Side-chain swaps in a minibinder against an Alteromonadales sigma-70 region 2 protein

The target was the RNA polymerase sigma-70 region 2 domain-containing protein from Alteromonadales.

Target sequence: MSNNAKPLSTTQQVHQLFRTYKVDLVRNLRGIFGSGPPDPEDLVQEAFSKLLTHKNVDDIQHPKAYLTRAAVNMGLNHCTKYKQTESFIDSALESVGETLVTEDSPEDIYSLNERVASVSEAMNMLSDKQREIVIRCRIHGETYEQIRNNTGWSLADISRQLKSAMSILADASASEES

Starting minibinder: SAIEELLELAKKGDDESAYEVVSRIAKKLVHEVAKKNDEEEMDEFIEVLREIGKKYKNFPGVEIFKFYILFLDVQLDR

All structures and binding effects described here were inferred by computation, not observed in experiments.

The first mutant combined L6F and I25M, and its predicted binding fell below that of the starting design, the initial template. Binder I25, in helix 2, had packed against target F88, which L6 in helix 1 only grazed. The mutant could not be placed reliably on the target, so the new contacts were unknown.

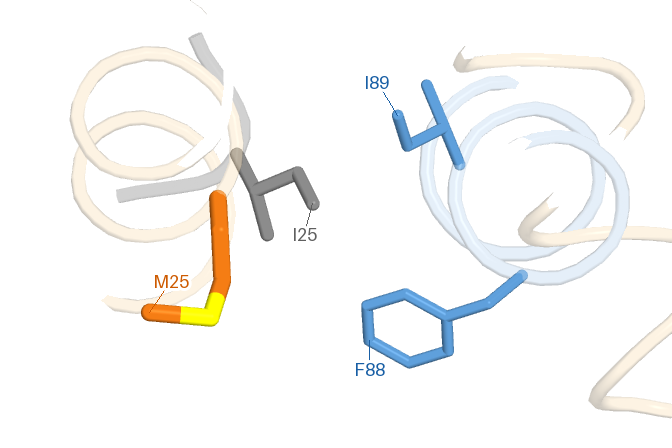
I25M laid onto the template's pose near target F88 and I89, with the old side chain gray, the new one orange and target residues blue. Each close-up shows one of several predicted models, with close polar atoms joined by dashes; the text goes by what most predictions agree on, which may be fewer bonds.

Against the template, A2Y with R50Q likely lost on binding. Binder A2 had only brushed target F88, whereas R50, in helix 3, had hydrogen-bonded to the backbone of target R138 and I139 and rested on I139. The shorter, uncharged glutamine may have been a poor substitute, but no dependable pose emerged to show this.

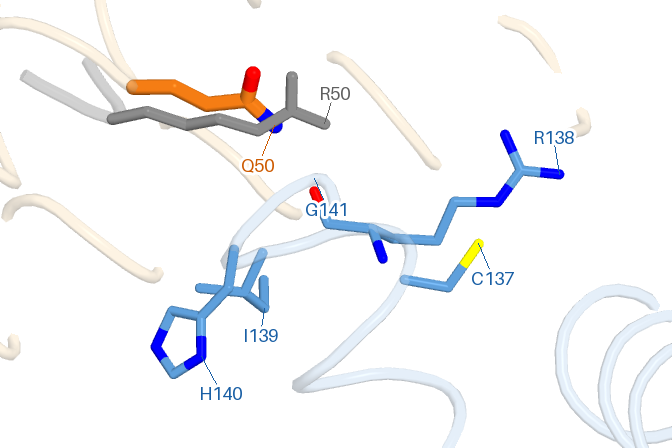
R50Q laid onto the template's pose beside target residues C137 to G141.

The predicted effect of E5Q with L9T, both in helix 1, was roughly neutral. The pose shifted, and binder position 5 moved from target F88 to V96. T9 kept none of the leucine's packing on target Y82 and T85, suggesting that this contact was dispensable or compensated. The template was retained.

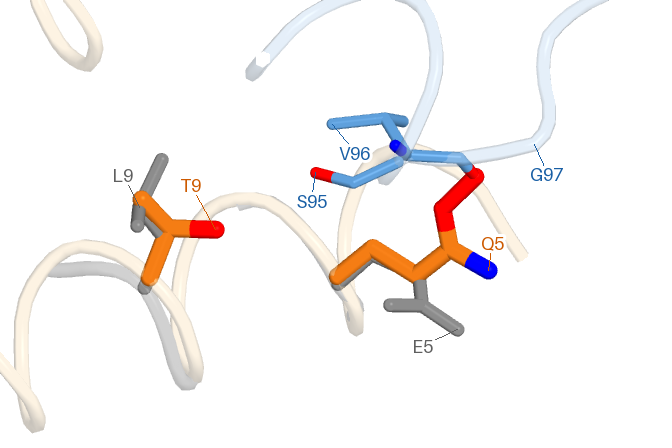
E5Q and L9T near target S95 and V96, with the old binder laid onto the new pose.

The mutant carrying R50K and L70F was predicted to bind more loosely, and it had no reliable pose. Binder L70, in helix 4, had sat among target V119, M123, V134 and I139. A rigid aromatic ring may have fitted this hydrophobic pocket poorly, although the simultaneous change to R50 and its backbone bonding could also have mattered.

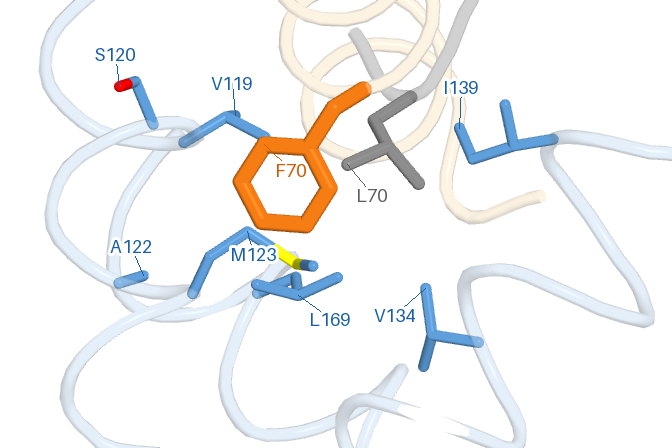
L70F laid onto the template's pose among target V119, M123, V134, I139 and L169.

With L6F and D15K, the modelled association seemed to deteriorate, and the binder again found no settled placement. Binder L6 had been marginal to the interface and loop residue D15 had no stable target contact, so the contacts did not explain the loss. L6F had now appeared in two weaker mutants, though never alone.

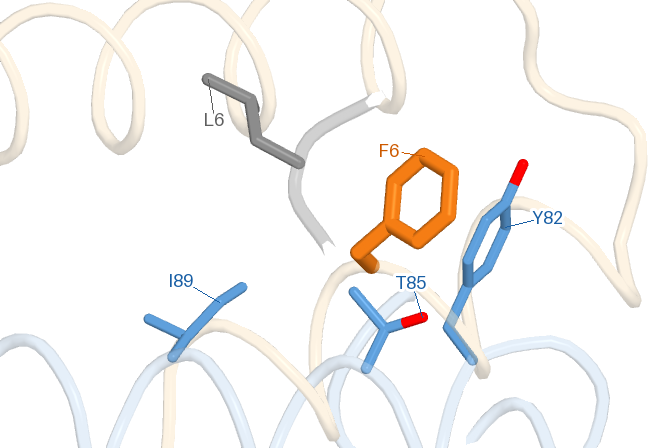
L6F laid onto the template's pose near target Y82, T85 and I89.

For K66Y with F71I, both in helix 4, the result was a large gain in predicted binding. Binder Y66 kept the lysine's contact with target I139 and extended to H140, plausibly because a ring offers a broader packing surface. The smaller I71 stayed on target R115 and V116 but left L112. In the shifted pose, binder I25 gained target V96 and binder F67 gained target V116. Neither swap could be credited separately, and both entered the template.

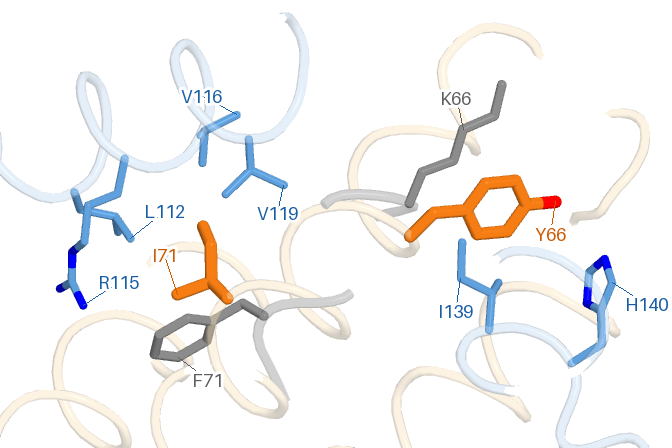
F71I and K66Y with target L112, R115, V116, I139 and H140.

Against this new template, H31L with E32R, in helix 2, likely won on binding. Binder L31 kept the histidine's contacts with target D104 and D108 and added the hydrophobic I109 and L112. Binder E32 had lain close to the like-charged target D104; R32 presumably relieved that repulsion, and it hydrogen-bonded to target T102. Binder K28 also engaged target T99 and the T102 backbone. Both swaps were carried forward.

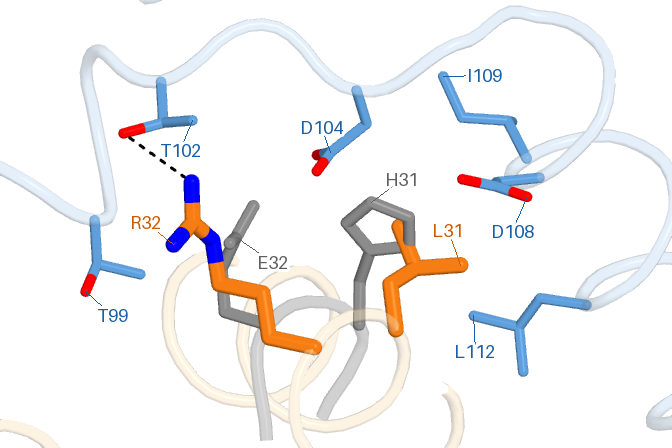
H31L and E32R with target T102, D104, D108, I109 and L112.

The computed effect of L29V with I71Q was unfavorable. The shorter binder V29 no longer reached target T99. Q71 stayed on target R115 and hydrogen-bonded to S173, but gave up V116, so the polar bond may not have repaid the lost hydrophobic packing. The pose moved, separating binder E5, K12 and V21 from target S95, F88 and L76, respectively.

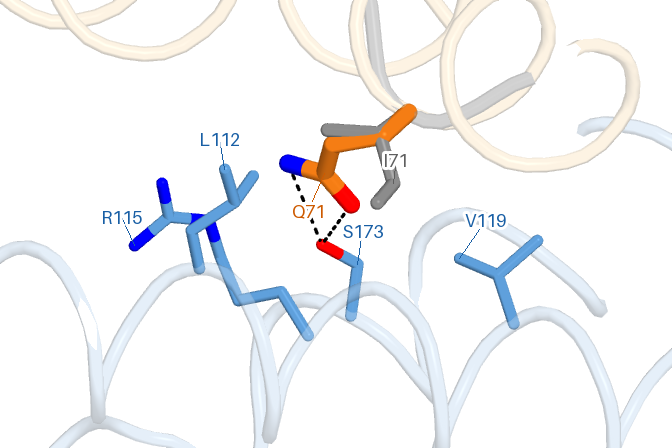
I71Q near target R115 and S173, with the old binder laid onto the new pose.

The G13S and V21E mutant was expected to hold the target more loosely than the template. Binder G13, in a loop, had skimmed target F88, and V21 had packed on target L76. Neither replacement kept a stable contact, and the pose shifted. A carboxylate was plausibly ill suited to the nonpolar contact that valine had made.

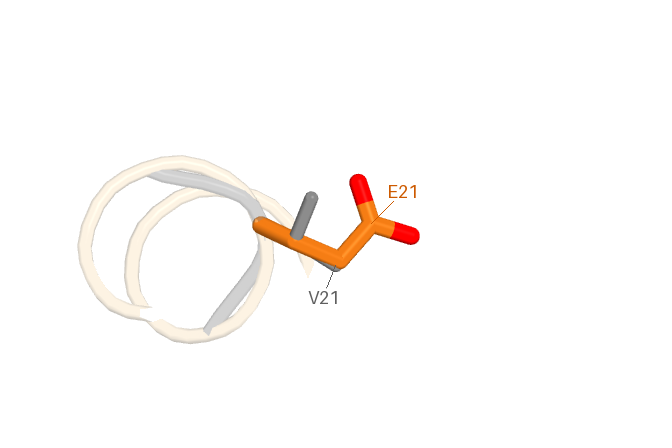
V21E with the old binder laid onto the new pose and no target residue close enough to draw.

With R50H and D77N, the predicted association seemed to deteriorate sharply. Binder H50 lost the arginine's hold on target R138 and I139, possibly for lack of reach, while N77, previously out of contact as an aspartate, merely grazed target A170. The binder shifted, and fresh packing on target R138 and I139 from binder E63, F67 and L70 apparently did not compensate.

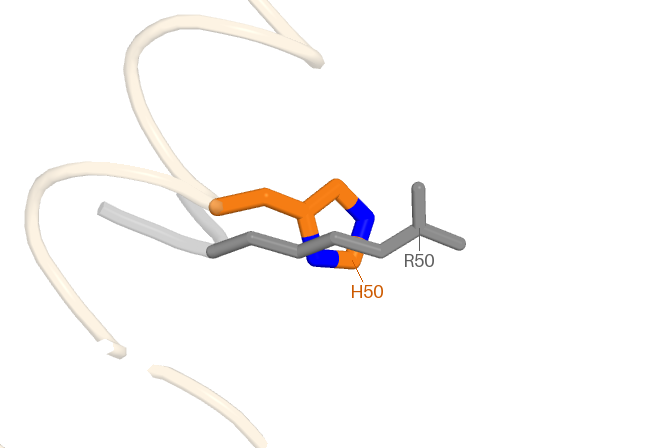
R50H with the old binder laid onto the new pose and no target residue within drawing range.

Y66G with L70S produced a large loss in computed binding and left no credible pose. The swaps removed the binder's ring from target I139 and its leucine from the pocket of target V119, M123, V134, I139 and L169. Lost hydrophobic burial was a likely cause, and glycine may also have destabilized helix 4.

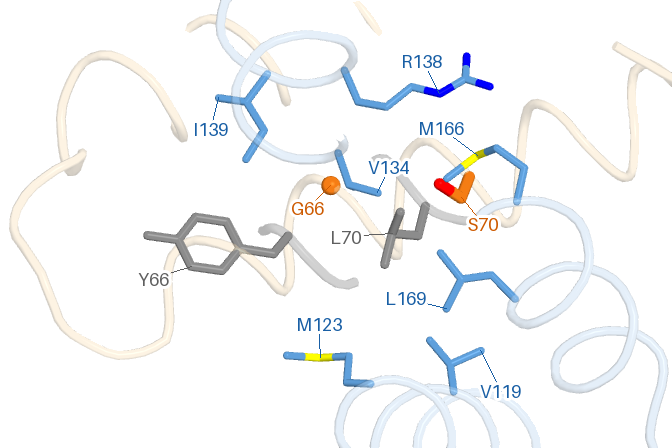
L70S and Y66G with target V119, M123, V134, I139 and L169.

Against the template, S17E with R50K likely tied on binding. Binder E17 left target Y82, and K50 kept only a faint touch on target R138 and I139. New packing in the shifted pose may have offset this, with binder V21, R24 and I69 meeting target F88, I89 and I139, respectively. Lysine could thus be tolerated at position 50, which cast more suspicion on L70F in the earlier pairing. The template stayed unchanged.

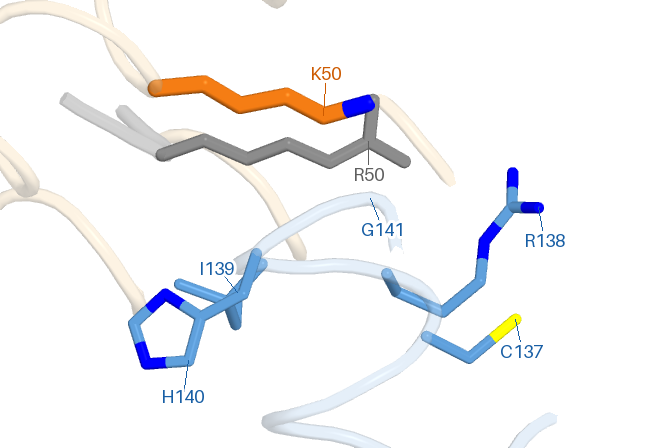
R50K beside target R138 and I139.

The predicted effect of V74Y with Q75Y, in helix 4, was strongly unfavorable. Binder V74 had nestled against target L169 and A170, whereas Y74 lay on S173 instead. Y75 preserved the glutamine's hydrogen bond to target R115. The contacts therefore hinted that tyrosine was too bulky at position 74, although that swap was not isolated.

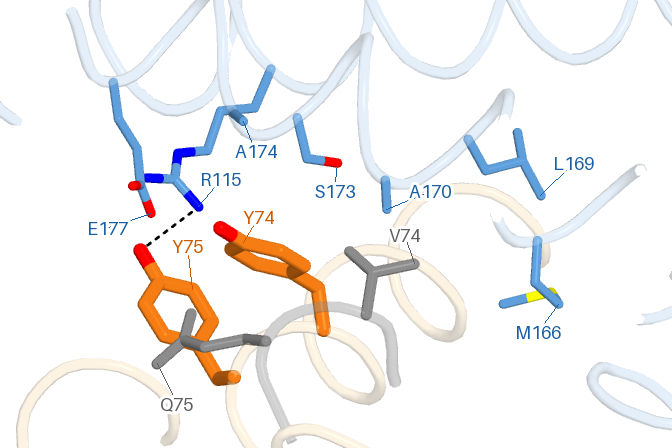
V74Y and Q75Y with target R115, L169, A170 and S173.

The K27F and G53V mutant was predicted to bind more tightly. In helix 2, binder F27 kept the lysine's contact with target L112 and added N113, perhaps because a flat nonpolar ring covered this surface better. In helix 3, V53 lightly touched target I139 and H140, where glycine had made no stable contact. The pose shifted: binder E16, E20 and V21 gained target T80, I89 and A92, respectively, while the contacts with target S95, F88 and L76 made by binder E5, K12 and V21 lapsed. This mutant became the template.

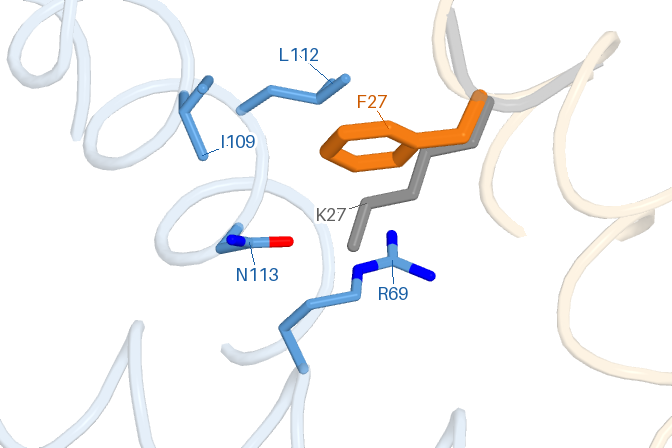
K27F near target L112 and N113, with the old binder laid onto the new pose.

With R24K and F67L, the modelled association seemed to hold. Binder K24 left target I89 and only brushed N77. L67 kept target V119 and S120 but lost V116 and M123. The contacts did not explain why this thinner packing cost so little, and the swaps were not adopted.

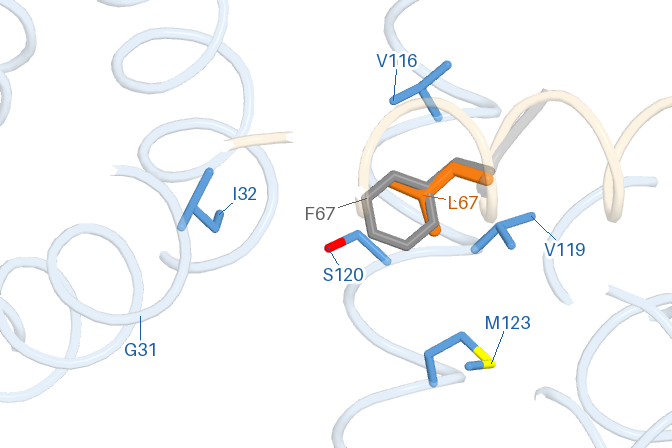
F67L with target V116, V119, S120 and M123.

For I71F with D73E, the result was a loss of predicted binding relative to the template. Binder E73 preserved the salt bridge to target R138, while the restored F71 exchanged target V116 for L112. The pose moved, and binder E16, E20 and V21 lost their recently gained contacts. This was consistent with a preference for isoleucine at position 71, though the longer acid may have contributed.

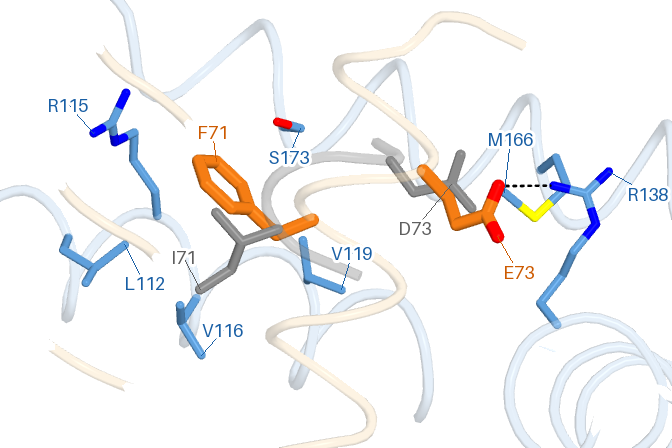
I71F and D73E with target L112, R115, V116 and R138.

The best design overall carried K27F, H31L, E32R, G53V, K66Y and F71I. It was predicted to bind far better than the starting design, and its interface was modelled with confidence.

Final minibinder: SAIEELLELAKKGDDESAYEVVSRIAFKLVLRVAKKNDEEEMDEFIEVLREIVKKYKNFPGVEIFYFYILILDVQLDR

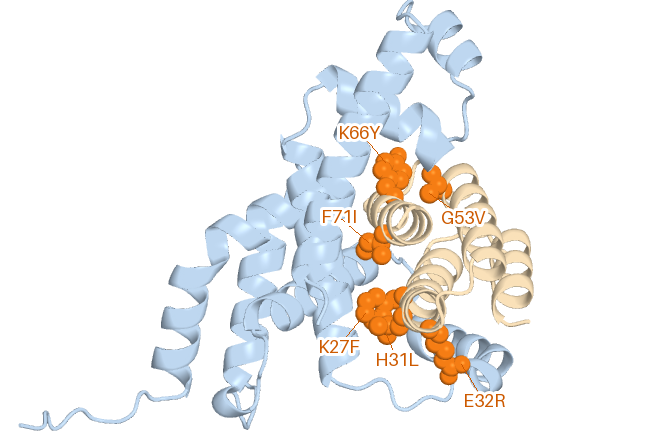
The final complex, with the target pale blue, the binder pale orange and the side chains changed from the start as orange spheres.

Taken together, the predictions favored an interface carried by binder helices 2 and 4, with the caveat that every swap was made in a pair. In helix 4, they favored leucine at 70 in the pocket of target V119, M123, V134, I139 and L169, tyrosine at 66 on target I139, isoleucine at 71 on target R115 and V116, and a small hydrophobic residue at 74 on target L169 and A170. Phenylalanine or leucine served at 67. Alongside these, binder D73 paired with target R138, binder Q75 hydrogen-bonded to target R115, and binder R50 in helix 3 reached the target R138 backbone.

In helix 2, the predictions favored hydrophobic side chains at 27 and 31 around target L112, and at 21, 25 and 29 along the target stretch from F88 to L100. They also favored positive residues facing the acidic region: binder K28 and K35 paired with target D104 and D108, and binder R32 ended up bonded to the backbone of target T99 and L100. Features to avoid, judging from the mutants with weaker predicted binding, were an acid at 21 or 32, glycine at 66, a polar or aromatic residue at 70 or 71, a bulky ring at 6 or 74, and glutamine or histidine at 50.